# Side-chain edits to a nanobody against a bacterial cytoplasmic protein

The site on this bacterial cytoplasmic protein mixes charged side chains, exposed loop backbone and nonpolar patches. A binder has to cover the nonpolar surface while finding partners for the polar groups it shields from water. All structures and binding effects described here are calculated, not measured.

Target sequence: MEKTVLFAFRGDPLCFVHVLLNALDLKRRGQEGLIVLEGESVKLVGPMSESGHFLNPLYKKAKEAGLIYGACKACATKLDALAPIEKEGIPLVGDMANHPSMGAFIEKGYKIITF

Starting nanobody (VHH): EVQLVESGGGLVQTGDSLRLSCAASGSTFGISVMAWFRQAPGKQRELVARVFRSGLTAYADFAKVRFTISRDTAKQTVYLQMSSLRPEDTAVYYCAVNRGYTQYWGQGTQVTVSS

Computed backbone of the complex, before any changes:
């Protein structure tokens, strides 16, 4: 089974729609496509969780499929996104100086794609 | 449909260890994620740990040091090894799995940690 992790850095919803679409497409193809929220993308969790946000249907589908691996601990702290991330049950990841390590995924055979 | 049966909960003392088990049955082919959540009285349900089909794990901060999640793919069973238990770990622990685009939940098992 092919394994991919999508690291999302940008807080632009028009960029993030592609992260959600590609994670879901990888799953449809029988592959593992996980999402790591980094940088300003951590700020999207609150808005996306609300039913009026245009990303909400894709976000909910990805979340219910178990595709959201976690969010950067340092970024969520610095950008005041901790509360919405905790409310959504998204783990905080900080294994590399409070940031998610790409190297840890590489060691486990994941391909890395950044957005 | 997926059915989940949790076991291993109970009353223990501070410092004790417990191992929770959750067996999945029914339509278990294609389970991508197995997880443990917990809900303490008066609090929202929160993620404890996840294990992905690839073997990748993710932990809540409170669980990283003291808890270990693992899965037996052949038995479709997920385990939570809890050590150095504290009164604040008192909660109902729920097993959850993701199959396709649906998350399934167990009925929960009570863990009570006395002083």
């Amino acid at each position: 089974m092919e394994k991919t992790v999508l690291f999302a850095f940008r807080g632009d919803p028009l960029c993030f729609v592609h992260v959600l679409l590609n994670a879901l497409d990888l799953k449809r193809r029988g592959q593992e496509g996980l999402i790591v929220l980094e940088g300003e993308s951590v700020k999207l969790v609150g808005p996306m969780s609300e039913s009026g946000h245009f990303l909400n249907p894709l976000y909910k589908k990805a979340k219910e499929a178990g595709l959201i691996y976690g969010a950067c601990k340092a970024c969520a702290t610095k950008l005041d996104a901790l509360a919405p991330i905790e409310k959504e049950g998204i783990p905080l990841v900080g294994d590399m100086a409070n940031h998610p390590s790409m190297g840890a995924f590489i060691e486990k055979g994941y391909k890395i794609i950044t957005f | 449909e997926v059915q989940l049966v949790e076991s291993g909960g109970g009353l223990v003392q501070t410092g004790d260890s417990l191992r929770l088990s959750c067996a999945a049955s029914g339509s278990t082919f294609g389970i991508s994620v197995m997880a443990w959540f917990r809900q303490a009285p008066g609090k929202q349900r929160e993620l404890v740990a996840r294990v992905f089909r690839s073997g990748l794990t993710a932990y809540a901060d409170f669980a990283k040091v003291r808890f270990t999640i693992s899965r037996d793919t052949a038995k479709q069973t997920v385990y939570l090894q809890m050590s150095s238990l504290r009164p604040e770990d008192t909660a109902v622990y729920y097993c959850a799995v993701n199959r396709g685009y649906t998350q399934y939940w167990g009925q929960g098992t009570q863990v009570t940690v006395s002083s």

Residues are numbered sequentially along each chain, without an antibody numbering scheme, and belong to the binder unless assigned to the target. Each design is compared with the baseline, the best sequence so far.

## Design 1: R50I+A58I+G100W

In CDR2, R50 hydrogen-bonds to the backbone of target I68 and G89, and A58 rests against target Y69 and P91. G100 in CDR3 grazes target K27 and A65.

Predicted binding is greatly reduced, and no reliable binding mode emerges. Isoleucine cannot replace the arginine's hydrogen bonds, and the added bulk at 58 and 100 may crowd the interface.

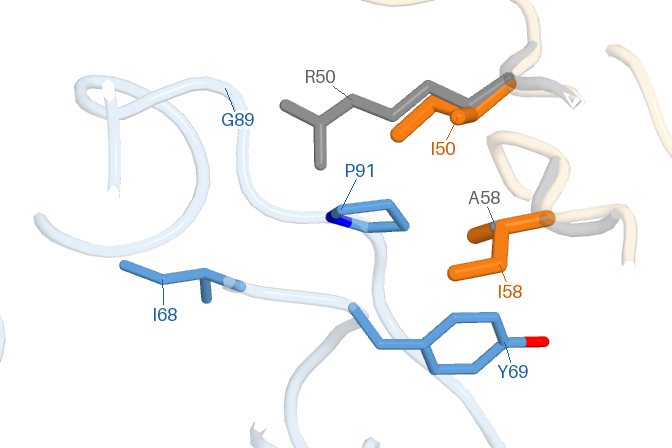
R50I+A58I laid onto the baseline's pose beside target I68, Y69, G89 and P91, with old side chains gray, new ones orange and target residues blue. Here and below, any dashes link polar atoms that lie close in one sampled model; the discussion ignores those that don't recur across predictions.

## Design 2: R50N

Only R50 changes, exchanging the long, charged side chain that reaches target I68 and G89 for a short, neutral amide.

The design is much less likely to bind, by the model, and cannot be placed with confidence. Asparagine also donates hydrogen bonds, but probably lacks the reach to meet these backbone carbonyls.

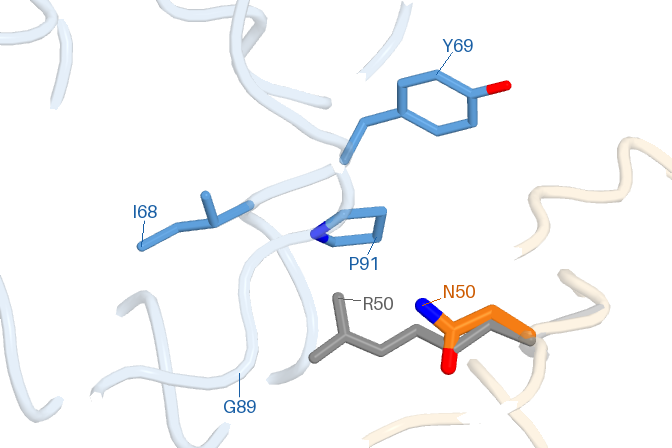
R50N on the baseline's pose, with target I68, Y69, G89 and P91.

## Design 3: R50G+F52N+S54N+L56I

Three more CDR2 residues change along with R50. F52 lies against target L34 and Y69, while S54 touches target K3 and hydrogen-bonds to target E32 and Y110. L56 sits among target Y69, F105, K108 and Y110.

The modelled interface deteriorates severely, leaving no dependable pose. Losing both the arginine and the aromatic ring is a plausible cause, though the edits cannot be separated.

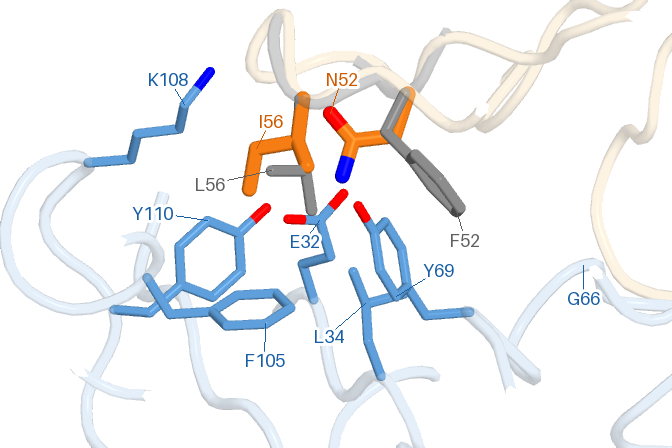
L56I+F52N on the baseline's pose, near target L34, Y69, F105 and Y110.

## Design 4: F52Y+R53G+Q103R

F52, on target L34 and Y69, acquires a hydroxyl. R53 in CDR2 contacts target M1, and Q103 in CDR3 brushes target E64.

Predicted binding is reduced. Y52 keeps the ring contacts and adds a hydrogen bond to the backbone of target G66, framework K64 bonds to the backbone of target L92, and R103 remains peripheral. However, G53 loses target M1, V33 leaves target G66, and S54 loses its bond to target E32. These losses may outweigh the gains.

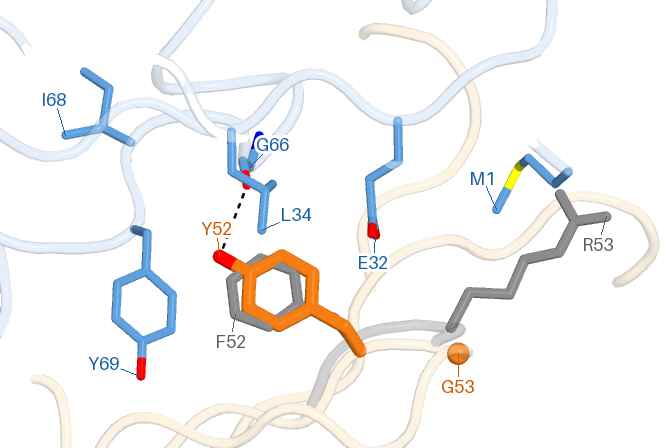
F52Y+R53G with target M1, L34, G66 and Y69.

## Design 5: Y101I

Y101 in CDR3 spreads across the target's helical residues L24, K27, K61 and A65.

With isoleucine there, the nanobody is far less likely to bind, by the model, and has no credible pose. A flat ring can cover both a leucine and the hydrocarbon stems of lysines, a span that a short, branched side chain probably cannot match.

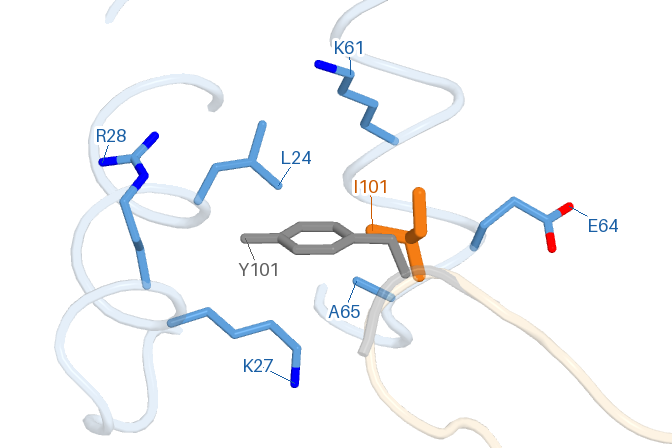
Y101I with target L24, K27, K61 and A65.

## Design 6: F52L

This edit keeps position 52 hydrophobic but removes the ring that meets target L34 and Y69.

The reduction in predicted binding is large, and the binder's placement becomes uncertain. Hydrophobicity alone seems insufficient, perhaps because the patch needs the breadth of an aromatic face.

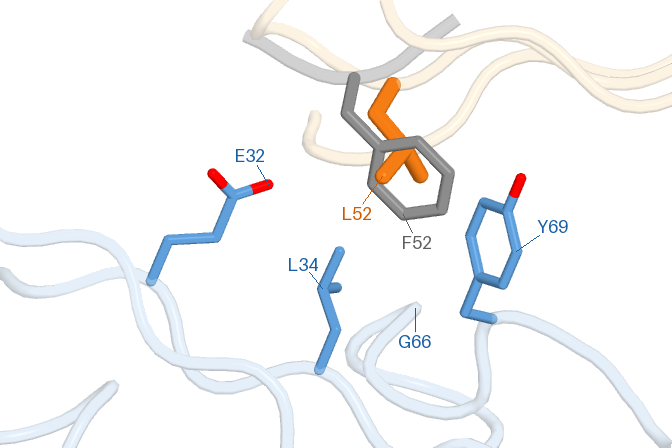
F52L with target E32, L34, G66 and Y69.

## Design 7: Y59F

Y59 in CDR2 makes only glancing contact with target P91 and L92. The edit removes its hydroxyl.

Predicted binding is essentially unchanged, so the starting sequence remains the baseline. F59 makes the same faint contacts, suggesting that the hydroxyl contributes little.

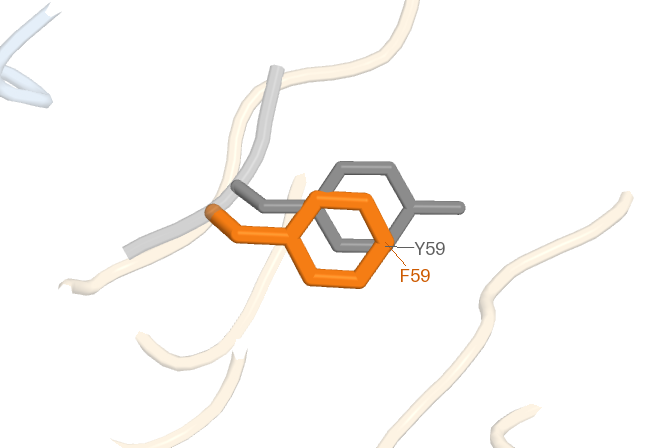
Y59F, with no target residue close enough to be drawn.

## Design 8: F29S+V33A+F52R+T102D

In CDR1, F29 has no persistent target contact and V33 touches target G66. F52 covers target L34 and Y69, and T102 in CDR3 skims target E64.

The modelled interface deteriorates sharply, with no trustworthy pose. Replacing the ring at 52 is a likely contributor, given the result for F52L. An aspartate near target E64 could also be repelled.

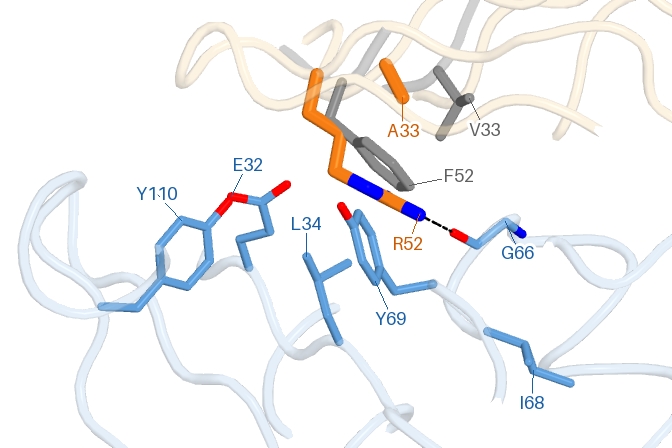
F52R+V33A with target L34, G66 and Y69.

## Design 9: Y101L

Leucine replaces the tyrosine that spans target L24, K27, K61 and A65.

By the model, this design is less likely to bind. L101 retains only target K27. Elsewhere, V33 loses target G66, and the hydrogen bonds from R50 to target G89 and from S54 to target E32 disappear, although S54 now packs against target Y110 and K64 bonds to target L92. Leucine preserves a pose where isoleucine does not, but neither appears to substitute for the ring.

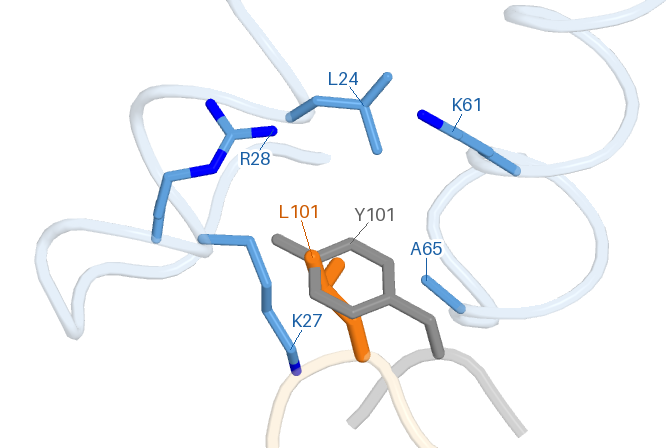
Y101L with target L24, K27, K61 and A65.

## Design 10: S54G

This edit deletes the side chain that touches target K3 and hydrogen-bonds to target E32 and Y110.

Predicted binding is improved, and S54G enters the baseline. G54 bonds to target E32 through its backbone. The shorter set of contacts does not explain the gain, though glycine may let the CDR2 turn settle more comfortably.

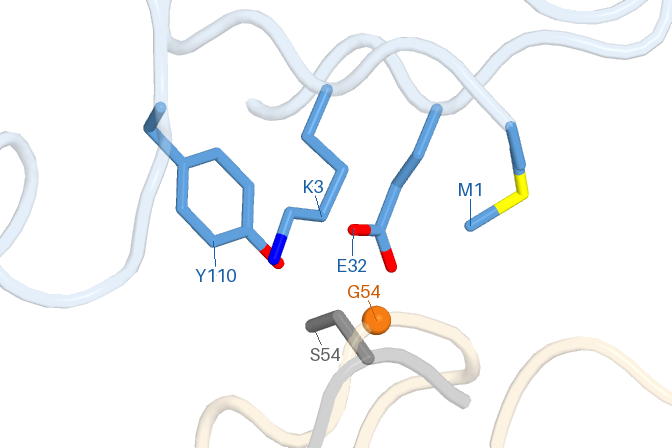
S54G with target M1, K3, E32 and Y110.

## Design 11: F52I+L56M+G100N

F52 and L56 both contact target Y69, with F52 also on target L34 and L56 also on target F105, K108 and Y110. G100 lies at the fringe of target K27 and A65.

This combination is much less likely to bind, by the model, and yields no convincing complex. The result fits a need for a ring at 52, but the other edits may share responsibility.

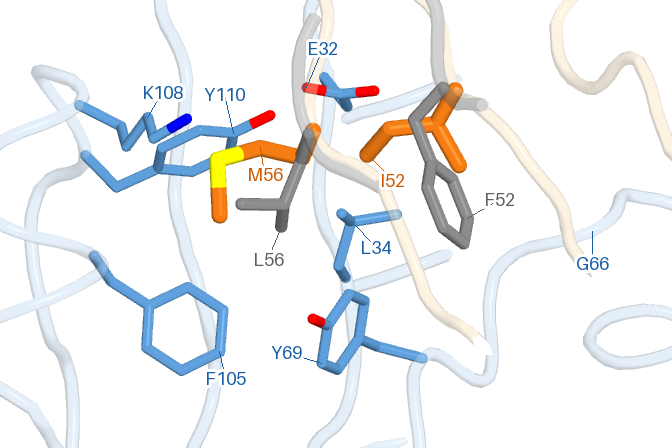
L56M+F52I on the baseline's pose, near target L34, Y69, F105 and Y110.

## Design 12: R50E+A58R+Y59H

In the current baseline, R50 bonds to the backbone of target I68, A58 meets target Y69 and P91, and Y59 grazes target P91 and L92.

The modelled interface deteriorates. R58 keeps the alanine's contacts and bonds to the backbone of target Y69, and G54 gains a backbone bond to target K3. However, E50 only brushes target P91, and H59 has no lasting contact. Also lost are T57's backbone bond to target Y69, framework L47's contact with target P91, and framework D61's salt bridge to target K73. Glutamate cannot donate to a carbonyl, and the long R58 may displace its neighbours.

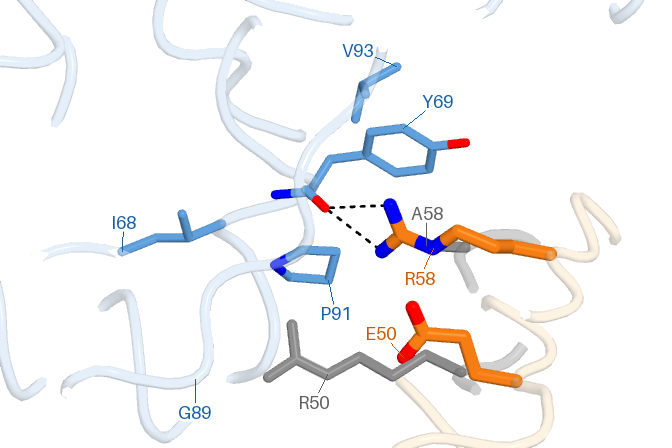
A58R+R50E with target I68, Y69, G89 and P91.

## Design 13: F52Y+N98H+T102S+Q103M

F52 rests on target L34 and Y69. N98 in CDR3 bonds to the backbone of target E64 and touches target A65 and G66, while T102 and Q103 skim target E64.

The design is more likely to bind, by the model, and all four edits join the baseline. H98 bonds to the backbone of both target E64 and G66 and packs along target E64, A65 and G66. Y52 keeps the ring contacts, S102 and M103 stay marginal, L47 gains target G89, and G54 loses target E32. Histidine's fit against this exposed backbone is a plausible source of the gain, but no design tests it alone.

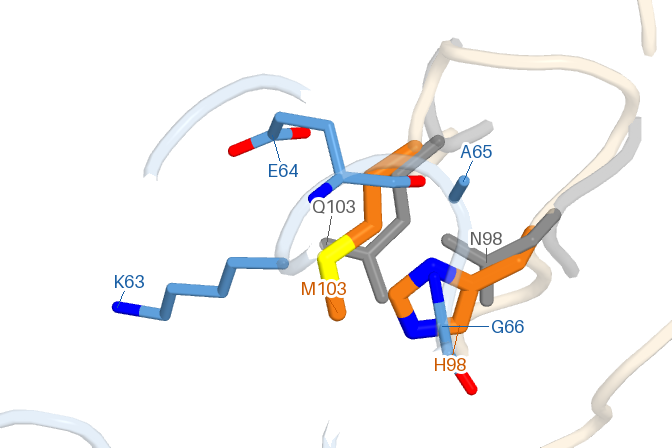
N98H+Q103M with target K63, E64, A65 and G66.

## Design 14: R99A

R99 in CDR3, which has no consistent contact with the target, is shortened to alanine.

Predicted binding is reduced. A99 makes no steady contact either, but H98 loses its bond to target E64, L47 leaves target G89, and the salt bridge from D61 to target K73 breaks. In exchange, Y52 touches and bonds to target G66, and G54 regains target E32. The arginine may act indirectly, through loop shape or overall charge.

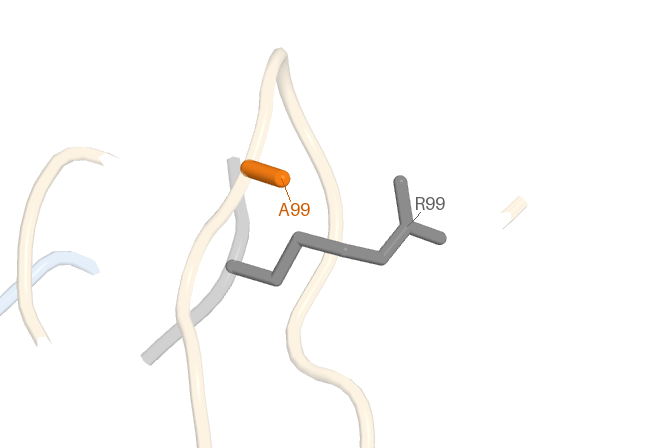
R99A, with no target residue near enough to be shown.

## Design 15: V33L+R50A+Y52I+Y101L

V33 now only grazes target G66, and R50 bonds to the backbone of target I68 and G89. Y52 covers target L34 and Y69, and Y101 covers target L24, K27, K61 and A65.

The modelled interface deteriorates drastically, and no pose is well supported. This is unsurprising, since single substitutions at 50, 52 and 101 each proved unfavorable earlier.

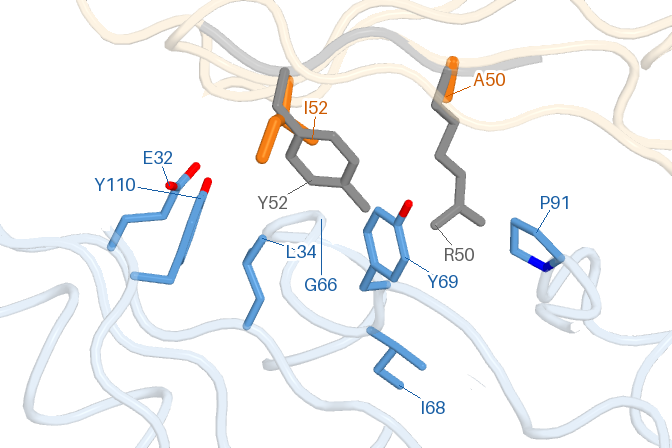
Y52I+R50A on the baseline's pose, near target L34, I68, Y69 and P91.

## Design 16: L56T+A58S+H98S+Y101P

L56 and A58 flank target Y69. H98 bonds to the backbone of target E64 and G66, and Y101 lies on the target's helical patch around L24.

Predicted binding is heavily reduced, with no secure placement. The CDR2 edits put hydroxyls against largely nonpolar surface, while the CDR3 edits remove two contacting rings. Any of these could contribute.

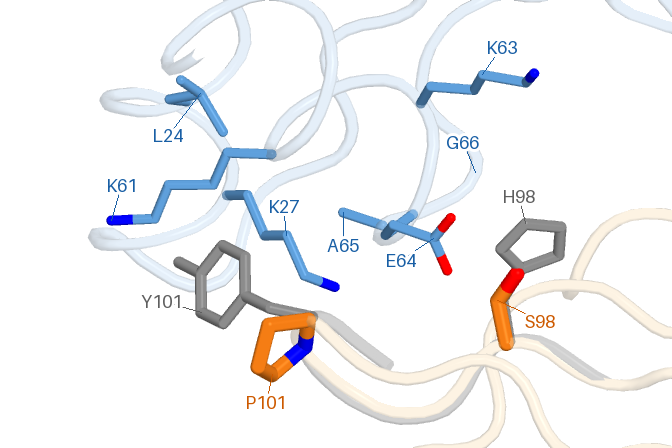
Y101P+H98S on the baseline's pose, near target L24, K27, E64 and G66.

## Design 17: Y52R+L56I+T57F+G100H

Y52 and L56 pack against target Y69 and its neighbours, and T57 bonds to that target tyrosine through its backbone. G100 is just within reach of target K27 and A65.

By the model, the design is far less likely to bind, and its position is unresolved. Losing the ring at 52 is again a likely factor, leaving the effects of the other edits unknown.

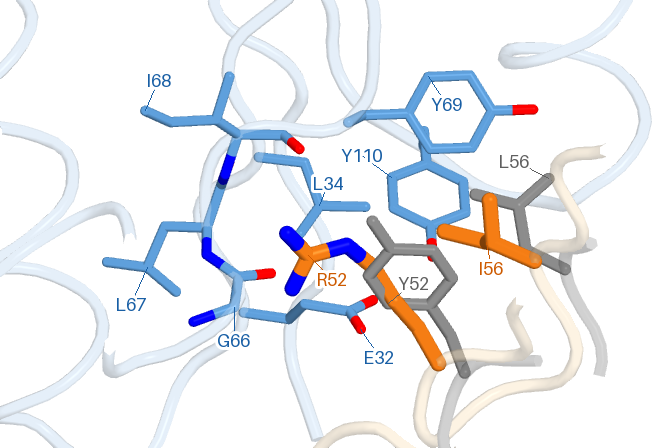
L56I+Y52R on the baseline's pose, near target L34, G66, Y69 and Y110.

## Design 18: V33A+G54S+S102K

V33 and S102 lightly touch target G66 and E64, respectively. G54, which has no steady contact in this baseline, reverts to serine.

The modelled interface improves, and the baseline takes all three edits. S54 again bonds to target E32 and Y110, and Y52 bonds to the backbone of target G66, while A33 has no steady contact. Lost are R50's bond to target I68, L47's contact with target G89, and H98's packing on target E64. K102 only brushes target E64, though its charge may help. Because serine was removed in one improved design and restored in another, its value may depend on its surroundings.

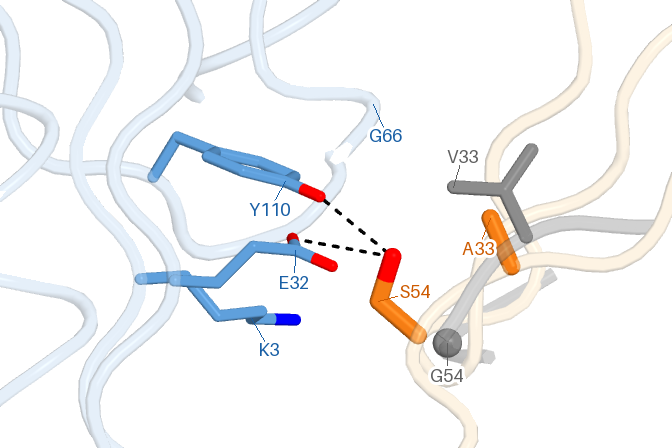
G54S+V33A with target K3, E32, G66 and Y110.

## Design 19: S54W+H98D+G100Y+Y101K

S54 bonds to target E32 and Y110, and H98 to the backbone of target E64 and G66. G100 now makes a backbone bond to target K27, and Y101 lies against target L24, K27 and K61.

Predicted binding is greatly reduced, and the model settles on no pose. Large rings may not fit at 54 and 100, aspartate is a poor partner for carbonyls, and K101 would face target lysines. Their separate effects are unknown.

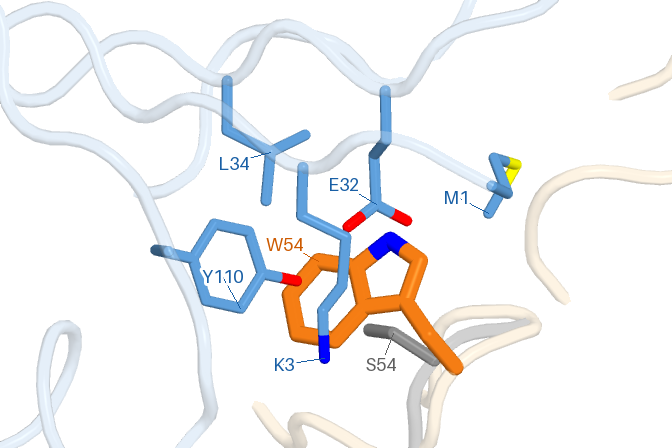
S54W on the baseline's pose, with target K3, E32, L34 and Y110.

## What the predictions favor at this site

Design 18 is the best overall, with a confidently modelled interface and predicted binding much improved over the start. Its net edits are V33A+F52Y+N98H+T102K+Q103M.

Final sequence: EVQLVESGGGLVQTGDSLRLSCAASGSTFGISAMAWFRQAPGKQRELVARVYRSGLTAYADFAKVRFTISRDTAKQTVYLQMSSLRPEDTAVYYCAVHRGYKMYWGQGTQVTVSS

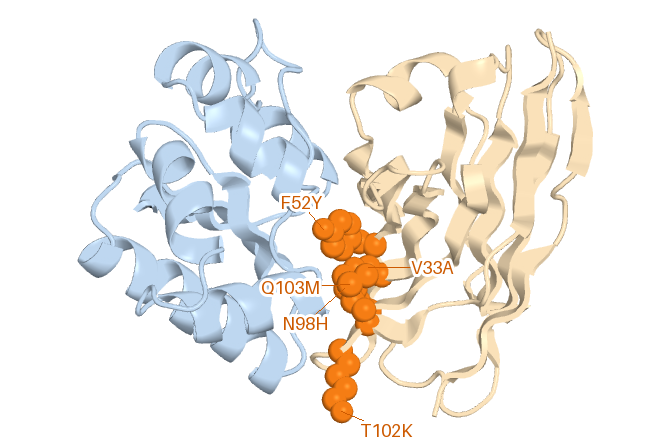
The final complex, with the target pale blue, the binder pale orange and side chains that differ from the start as orange spheres.

The predictions favor two aromatic anchors: phenylalanine or tyrosine at 52, against target L34 and Y69, and tyrosine at 101, across target L24, K27 and K61. L56 and A58 complete the packing around target Y69, and L47 covers target P91, although none of these three is tested alone.

Around this core, the target offers backbone hydrogen bonds: G66 to the binder's Y52 and H98, E64 to H98, Y69 to T57, K27 to G100, and L92 to K64. A small residue, serine or glycine, suits position 54 beside target E32. At the edges, D61 pairs with target K73 and M103 rests on target E64.

The model also favors keeping arginine at 50 and 99, even though neither is among the final steady contacts. The clearest changes to avoid are shortening those arginines and replacing either aromatic anchor with an aliphatic side chain. Larger residues at 54, 58 or 100 also warrant caution, though they appear only in combinations.